Researcher: The site on this ArsR family transcriptional regulator mixes aromatic and aliphatic side chains with hydroxyls and charges. How does an antibody Fv cover the greasy parts while still satisfying the polar ones?

Target: MIVVPDKTMKLKYSIIGAGSRILKELDTPQTVSSLWEKVRHSDEVGTFDKYVLILDFLYALGLIEFKEGLLKKVNKNDKEGQMR

Starting Fv: VH: EVQLQESGPSLVKPSQTLSLTCSVTGDSITSNSWSWIRKFPGNKLEYMGYILNPGYAYYHPSLKSRISITRDTSKNQYYLQLNSVTTEDTATYYCARFPMDYWGQGTSVTVSS VL: DIVLTQSPATLSVTPGDSVSLSCRASQSVGSNLHWYQQKSHESPRLLIKYADERSSGIPSRFSGSGSGTDFTLSINSVETEDFGMYFCQQFYSTPYTFGGGTKLEIK

This is the structural model for those sequences.
């Protein structure tokens, strides 16, 4: 749901902060469940429902990818440019 | 209260496609991860895969070439499609909400001529 | 693939006994190990998540412990409703795998 402007700003800051925490914990590729184990007690992430929303957001921004059951950070300059 | 219910055929012929539906009430399928698990004769469990918002699916590698898990958010349902079945696909199939303790009742599927 | 080996395969007890069920992983899964109960003609029921956290509504006689490769499900004072199959499962590494189960039966 798209919220009114002040609620939209609060949601963006909440998701951005939680997203940064999730990306910080995503140093190595790992499963949805393994990453959740690391962040599930965090105030920024809160509930599993919010966690799923944050992952969706990070994917939409191109910051993570989901491959073979693993979440990974996206590094556009390192691999795609060197492959061909 | 979250409830899940499997539906679909109980008998499928070899080489056909098995199609199952999980109907969810009490929660939105966009708010969690939704799994398919099967139990073979002899009490062996296999985690087949899941679907996660915005539509990503994970599949067990041994099933990857013939499995599809999809959803219809307007009906609050998600689906299992397993192509080219053999008698080795005879099992009880469960849908479940990951990682909580909500499971469907299970549906017995026999693959037989 | 991570193999989960459950022992014993069958455990015969009298109601009131206390028991421990073992699950050993072929490589570390950290705390990403869950325990399920399945009674005859019922769906699996999540007992313990993340090695030691009881799921909502699970009686306090059930407890989990362990990390890494060695995990234990303990049932203090087994009740008649506890007989059935018990499975461990890991969510650490793909493919996700289950143990072969321990059957808890009345002596």
């Amino acid at each position: 749901m798209i919220v009114v402007p002040d609620k939209t700003m609060k949601l963006k800051y909440s998701i951005i902060g939680a997203g940064s925490r999730i990306l910080k914990e995503l140093d190595t590729p790992q499963t949805v469940s393994s990453l959740w184990e690391k962040v599930r007690h965090s105030d920024e992430v809160g509930t599993f429902d919010k966690y799923v929303l944050i992952l969706d957001f990070l994917y939409a921004l191109g910051l993570i990818e989901f491959k073979e059951g693993l979440l990974k950070k996206v590094n556009k300059n390192d691999k795609e440019g060197q492959m061909r | 209260e979250v409830q899940l219910q499997e539906s679909g055929p109980s008998l499928v012929k070899p080489s056909q496609t098995l199609s199952l539906t999980c109907s969810v009430t009490g929660d939105s399928i966009t708010s969690n991860s939704w799994s398919w698990i099967r139990k073979f004769p002899g009490n062996k469990l296999e985690y087949m895969g899941y679907i996660l918002n915005p539509g990503y699916a994970y599949y067990h590698p041994s099933l990857k070439s013939r499995i599809s898990i999809t959803r219809d958010t307007s009906k609050n349902q998600y689906y299992l499609q397993l192509n080219s079945v053999t008698t080795e696909d005879t099992a009880t199939y469960y849908c479940a909400r990951f990682p909580m303790d909500y499971w469907g009742q299970g549906t017995s599927v026999t693959v037989s001529s | 693939d991570i193999v989960l080996t459950q022992s014993p395969a069958t455990l015969s007890v009298t109601p009131g006994d206390s028991v421990s069920l073992s699950c050993r992983a072929s490589q570390s899964v950290g705390s990403n190990l869950h325990w399920y109960q399945q009674k005859s003609h019922e769906s699996p029921r999540l007992l313990i998540k993340y090695a030691d956290e009881r799921s909502s509504g699970i009686p306090s006689r059930f407890s989990g412990s362990g990390s890494g490769t060695d995990f234990t499900l303990s049932i203090n004072s087994v009740e008649t409703e506890d007989f059935g199959m018990y499975f461990c499962q890991q969510f650490y590494s793909t493919p996700y795998t289950f143990g072969g189960g321990t059957k808890l039966e009345i002596k």

Modeller: The structures and outcomes here are all computed, with nothing measured experimentally. Numbering runs sequentially along each chain, without an antibody scheme. Binder residues carry VH or VL, and residues with neither label belong to the target.

Researcher: What does VH Y56->M do in the first round?

Modeller: This CDR-H2 tyrosine hydrogen-bonds to target Y59 and rests against Y59 and F66. The mutation gives a large predicted gain and establishes the working design. Methionine keeps both packing partners without the hydrogen bond, while VH P54 loses contact with D56. A flexible, nonpolar chain probably fits this aromatic patch better.

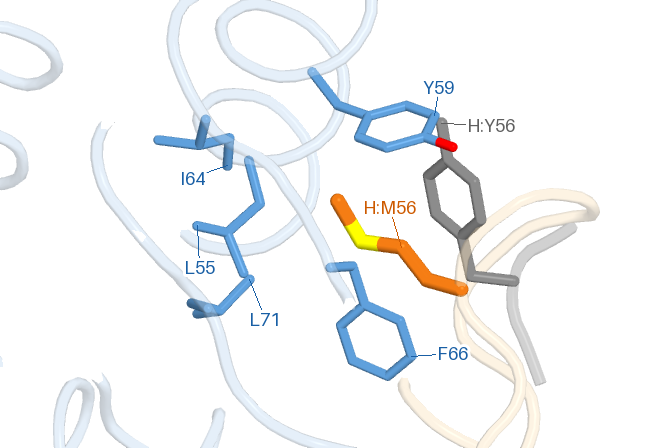
VH Y56->M beside L55, Y59, I64, F66 and L71, with the old side chain gray, the new one orange and target residues blue. Throughout, dashed lines are the polar contacts of just the one model drawn; the text counts only contacts that most of the models share.

Researcher: What about VH Y50->A/VH N53->G?

Modeller: The tyrosine lies against F66, and the asparagine hydrogen-bonds to D56. The pair comes out far behind the working design in the prediction. No reliable bound structure emerges, so I can only infer that removing both side chains strips CDR-H2 of needed support.

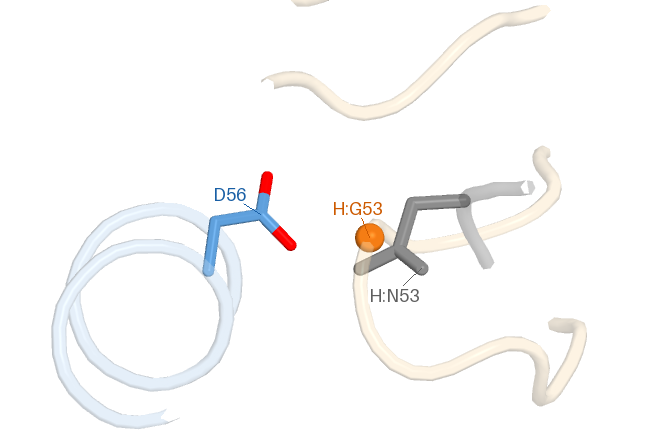
VH N53->G with target D56.

Researcher: How does VL F91->D fare?

Modeller: This CDR-L3 phenylalanine touches S33, and its backbone hydrogen-bonds to T31. Aspartate is predicted to be beneficial and joins the working design. It preserves both contacts and adds a hydrogen bond to S33, whose hydroxyl likely suits a carboxylate better than a phenyl ring.

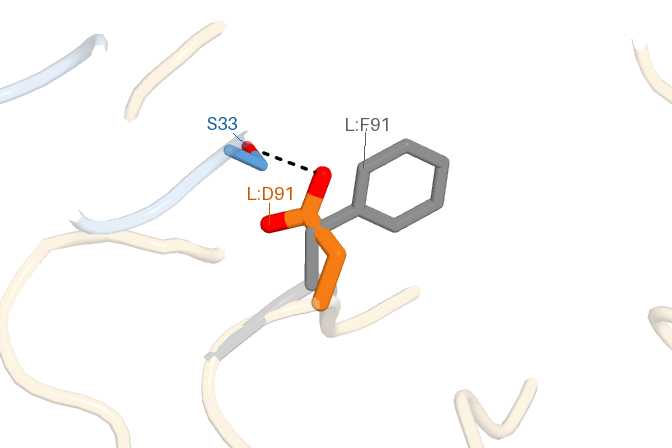
VL F91->D with target S33.

Researcher: And VH Y50->F/VL D91->L?

Modeller: The tyrosine contacts F66, while the aspartate bonds to T31 and S33. The result is a large predicted loss. Phenylalanine touches V32 and F66, but leucine offers only a backbone hydrogen bond to S33. VL Y50 loses its bonds to S33, although VL N32 gains bonds to S33 and E37. Disturbing this polar network is a plausible cause, but the two mutations are not separated.

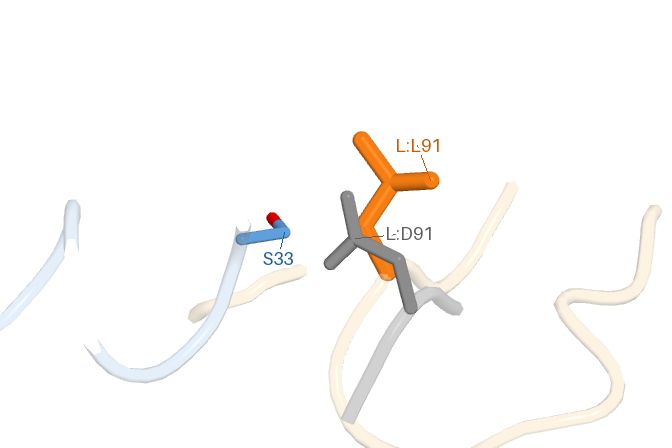
VL D91->L with target S33.

Researcher: What happens with VH N32->E/VH G55->M?

Modeller: The CDR-H1 asparagine sits against F48, and the CDR-H2 glycine's backbone hydrogen-bonds to Y59. Together the mutations are predicted to be neutral, so neither is kept. Glutamate approaches the like-charged D49, and methionine lies against Y59. A penalty and a benefit may cancel, or both may be small.

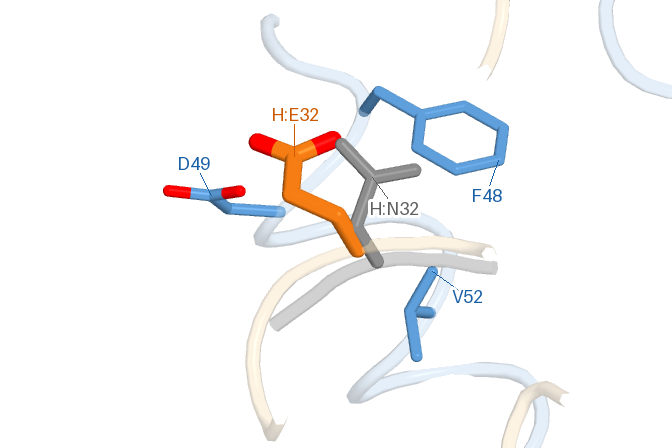
VH N32->E with target F48, D49 and V52.

Researcher: What of VH F98->V/VL N32->L?

Modeller: The CDR-H3 phenylalanine contacts S33, W36 and F48. The CDR-L1 asparagine hydrogen-bonds to S33 and touches S34. This variant comes out behind in the prediction. Valine reaches only F48, leucine meets S33, S34 and E37 without hydrogen bonding, and VL Y50 loses its bonds to S33. Reduced aromatic packing and lost polar contacts could both contribute.

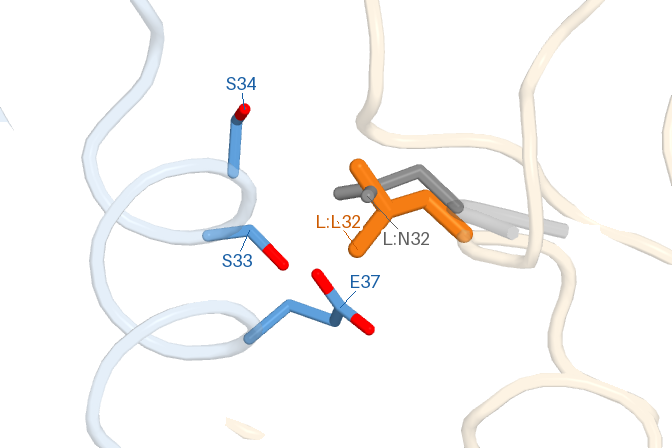
VL N32->L with target S33, S34 and E37.

Researcher: What does VH A57->I do?

Modeller: This CDR-H2 alanine only grazes F66. The prediction is essentially unchanged, and the working design keeps alanine. Isoleucine also stays at the margin of F66, and a new contact between VH M56 and L55 brings no evident benefit.

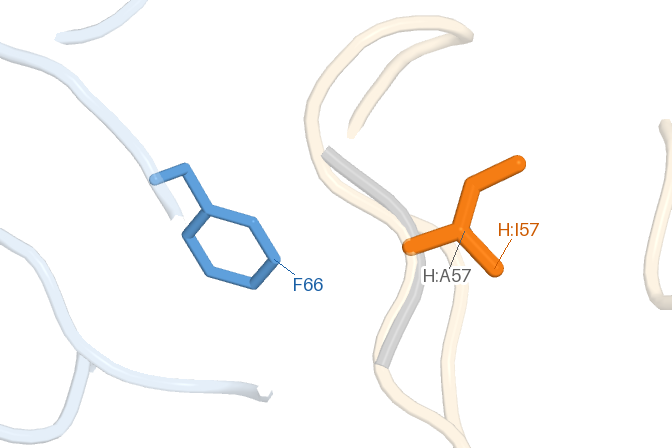
VH A57->I with target F66.

Researcher: And VL Y96->F?

Modeller: The CDR-L3 tyrosine leans on T31. Its replacement is predicted to be neutral and is not adopted. Phenylalanine makes the same contact, suggesting that the hydroxyl adds little.

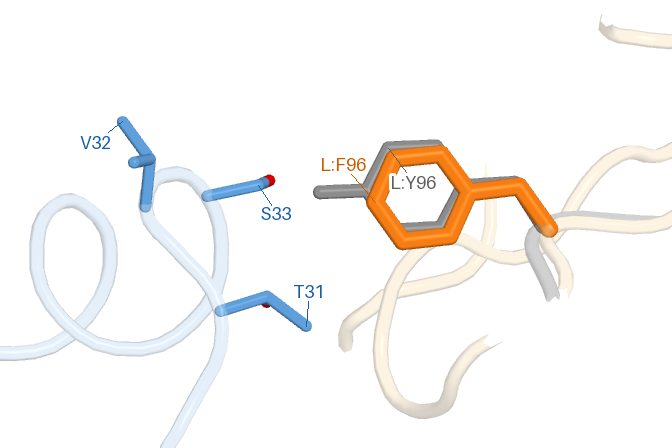
VL Y96->F with target T31, V32 and S33.

Researcher: How does VH N32->D compare?

Modeller: The asparagine rests on F48. Changing it to aspartate is predicted to be deleterious. That packing disappears, and a carboxylate sits near D49, so repulsion is a likely cost. Glutamate also approaches D49 in its neutral pair, but its longer chain or the accompanying methionine may compensate.

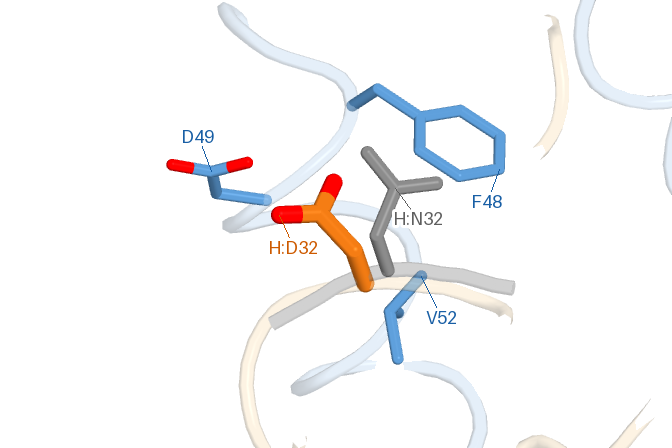
VH N32->D with target F48, D49 and V52.

Researcher: What about VH G55->H/VH A57->I?

Modeller: Glycine bonds to Y59 through its backbone, and alanine skims F66. The pair comes out ahead in the prediction, and both enter the working design. Histidine packs against Y59 in place of that bond, isoleucine hardly meets F66, and VH M56 reaches L55. Since isoleucine alone gives the L55 contact without a gain, the histidine ring probably matters, perhaps with help from isoleucine.

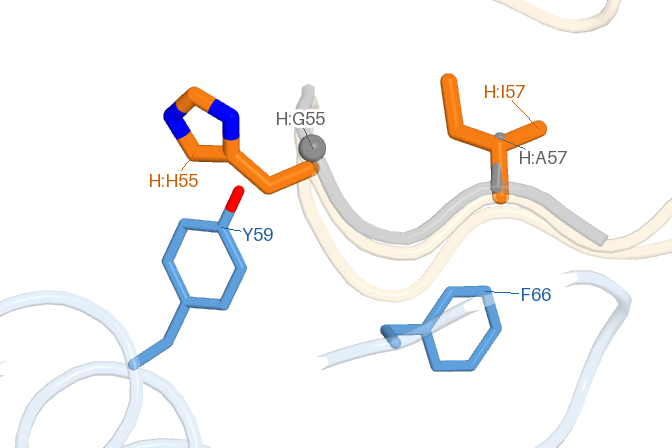
VH G55->H/VH A57->I with target Y59 and F66.

Researcher: What follows from VL Y50->N/VL D91->Y?

Modeller: The CDR-L2 tyrosine hydrogen-bonds to the backbone and side chain of S33 and covers W36, E37 and R40. The aspartate bonds to T31 and S33. This round is predicted to be strongly deleterious. Asparagine touches only E37. The new tyrosine keeps the backbone bond to T31 and contacts S33, S34 and E37, while VL N32 shifts its bond to S34. Depriving S33 of its hydrogen-bond partners probably contributes to the loss.

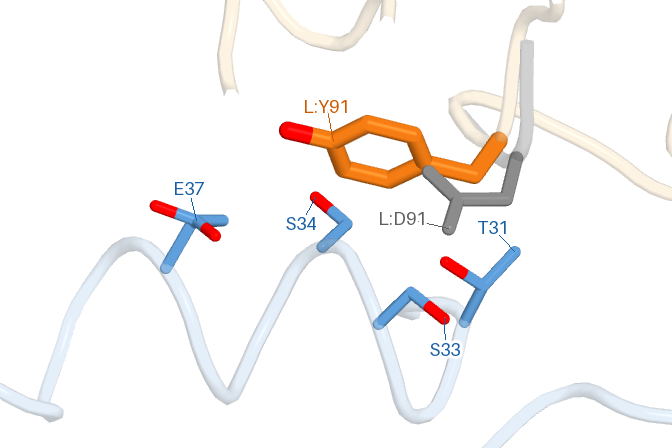
VL D91->Y with target T31, S33, S34 and E37.

Researcher: And VH F98->I/VL N32->M?

Modeller: Phenylalanine spans S33, W36 and F48, while asparagine bonds to S33 and touches S34. Replacing them brings a predicted loss. Isoleucine scarcely reaches F48, and methionine lies along S33, S34 and E37. VL Y50 loses its W36 contact and its bond to the S33 backbone. As with valine and leucine, this nonpolar pair seems a poor substitute for a ring and an amide.

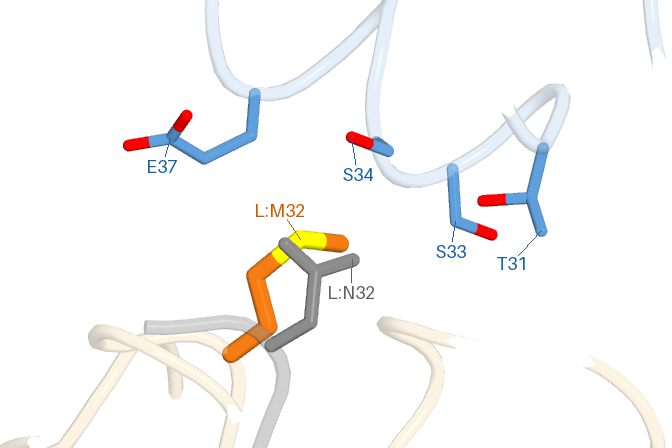
VL N32->M with target T31, S33, S34 and E37.

Researcher: How does VH S31->N fare?

Modeller: This CDR-H1 serine brushes F48, D49 and V52. The variant comes out level in the prediction, so serine stays. Asparagine settles against D49, apparently adding little.

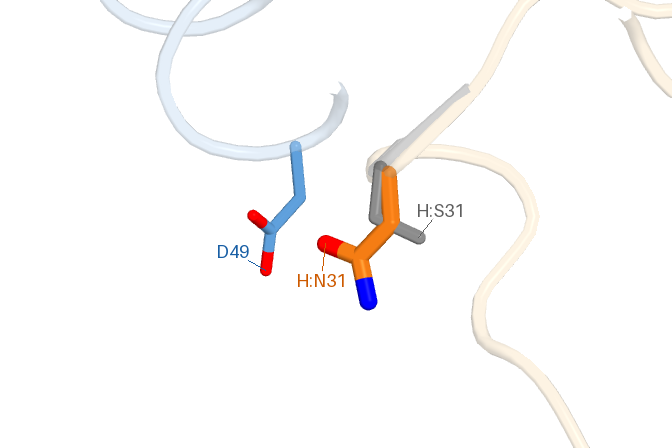
VH S31->N with target D49.

Researcher: What does VH N32->S do?

Modeller: The asparagine contacts F48. Serine is predicted to be neutral and is not carried forward. It retains that contact, suggesting that another small, uncharged residue can serve here.

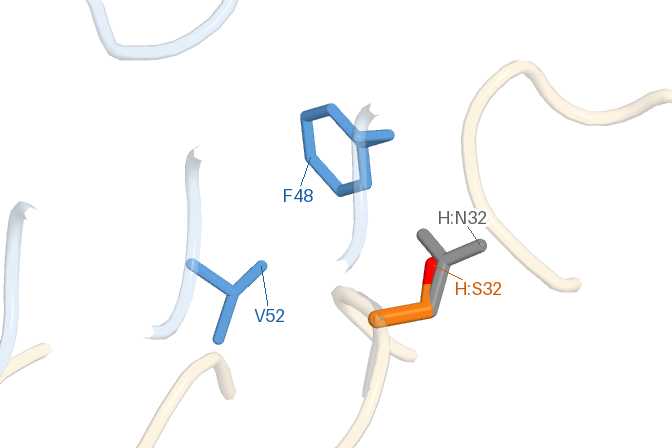
VH N32->S with target F48 and V52.

Researcher: What about VH S31->N/VL S55->A?

Modeller: The VH serine lightly touches F48, D49 and V52, and the VL serine, in CDR-L2, has no consistent target partner. There is no appreciable predicted change, and the working design stands. Asparagine again meets D49, while alanine makes no lasting contact.

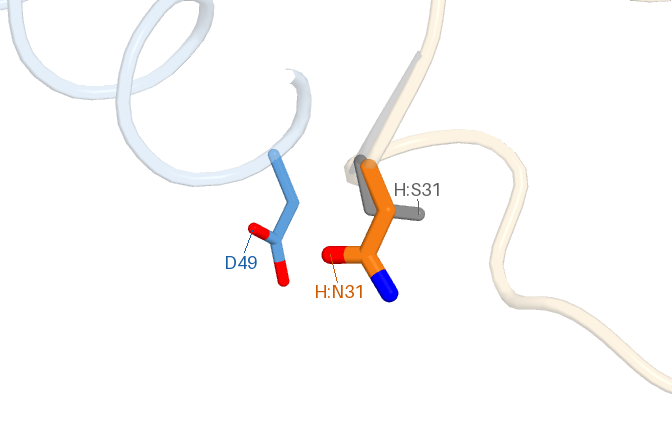
VH S31->N with target D49.

Researcher: And VH T30->A/VL N32->Y?

Modeller: The CDR-H1 threonine grazes V52, and the asparagine bonds to S33 and touches S34. The prediction puts this pair behind. Alanine still grazes V52, while tyrosine contacts S34 and E37 and bonds to E37 instead of S33. VL Y50 loses contact with W36. The lost interactions may outweigh the additions, which include VH S31 touching D49 and VL T94 bonding to the E68 backbone.

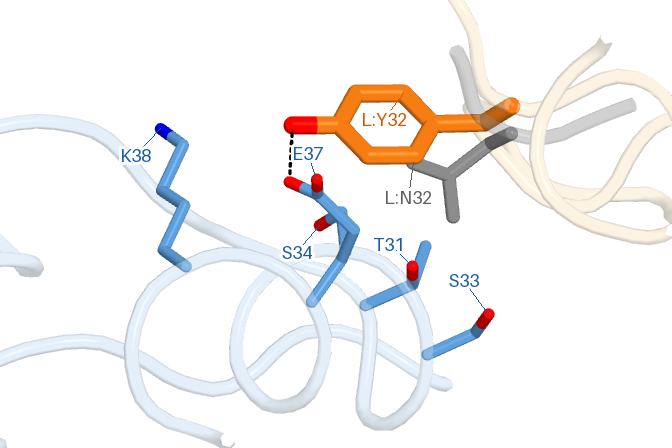
VL N32->Y with target T31, S33, S34, E37 and K38.

Researcher: What happens with VH N32->D/VH H55->E?

Modeller: Asparagine rests on F48 and histidine on Y59. The combination is predicted to be deleterious. Aspartate only skims F48, D49 and V52. Glutamate touches and hydrogen-bonds to Y59, but VH M56 loses L71. Aspartate is unfavorable alone in an earlier round and may explain this too, leaving the effect of glutamate uncertain.

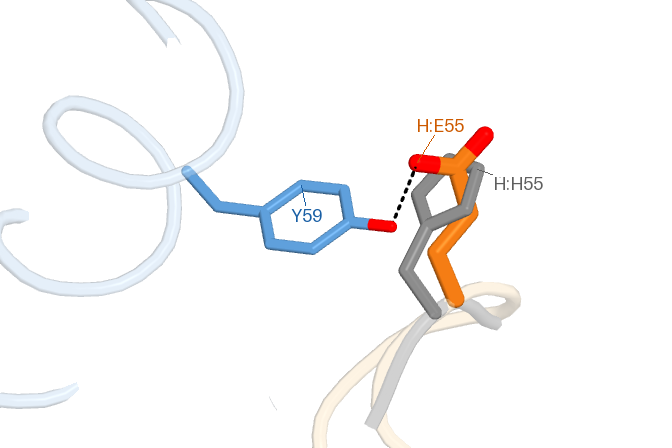
VH H55->E with target Y59.

Researcher: How does VH S31->L/VL Y96->R compare?

Modeller: Serine sits at the edge of F48, D49 and V52, and tyrosine contacts T31. The outcome is a predicted loss. Leucine reaches D49 and L53, but arginine finds no stable partner, and VH N53 loses its bond to D56. Losing the T31 or D56 interaction could be responsible, despite new contacts to E68 and S34 elsewhere.

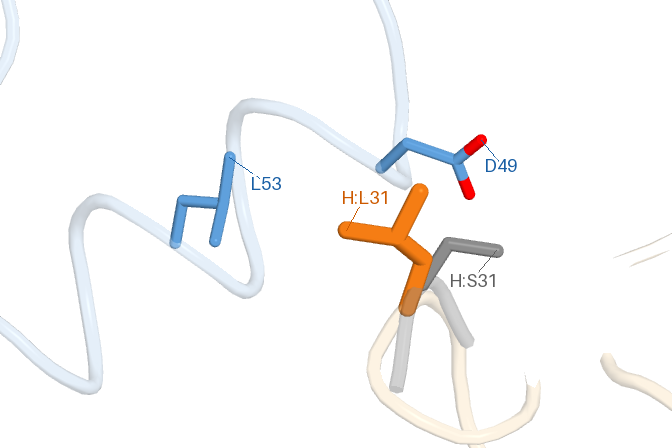
VH S31->L with target D49 and L53.

Researcher: Which design ranks highest overall?

Modeller: The one carrying VH Y56->M/VH G55->H/VH A57->I/VL F91->D. It comes out far ahead of the start in the prediction, with a confidently modelled interface.

Final Fv: VH: EVQLQESGPSLVKPSQTLSLTCSVTGDSITSNSWSWIRKFPGNKLEYMGYILNPHMIYYHPSLKSRISITRDTSKNQYYLQLNSVTTEDTATYYCARFPMDYWGQGTSVTVSS VL: DIVLTQSPATLSVTPGDSVSLSCRASQSVGSNLHWYQQKSHESPRLLIKYADERSSGIPSRFSGSGSGTDFTLSINSVETEDFGMYFCQQDYSTPYTFGGGTKLEIK

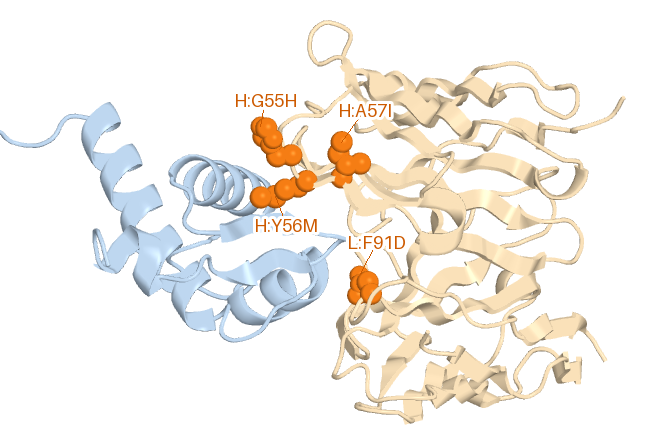
The final complex, with the target pale blue, the binder pale orange and side chains that differ from the start as orange spheres.

Researcher: What does this target want from a binder?

Modeller: The predictions favor matching two kinds of surface. Over the hydrophobic patch of L55, Y59, F66 and L71, they prefer flexible VH M56 to tyrosine, with the VH H55 ring against Y59, accompanied by VH I57. Around S33 they prefer hydrogen-bonding side chains: VL D91, VL N32 and VL Y50. Of those three, only the aspartate has support from a single mutation.

The favored design also keeps aromatic VH F98 against W36 and F48, VH Y50 against V32 and F66, and the VH N53 amide bonded to D56, though the evidence comes from paired mutations. Modelled salt bridges join VH K64 to E68 and VL E53 to R40, but no round tests them.

The predictions tolerate VH S31->N, VH N32->S and VL Y96->F without rewarding them. They disfavor aspartate at VH position 32 near D49, and combinations that shrink the contacting aromatic residues or trade hydrogen bonds to S33 for nonpolar bulk.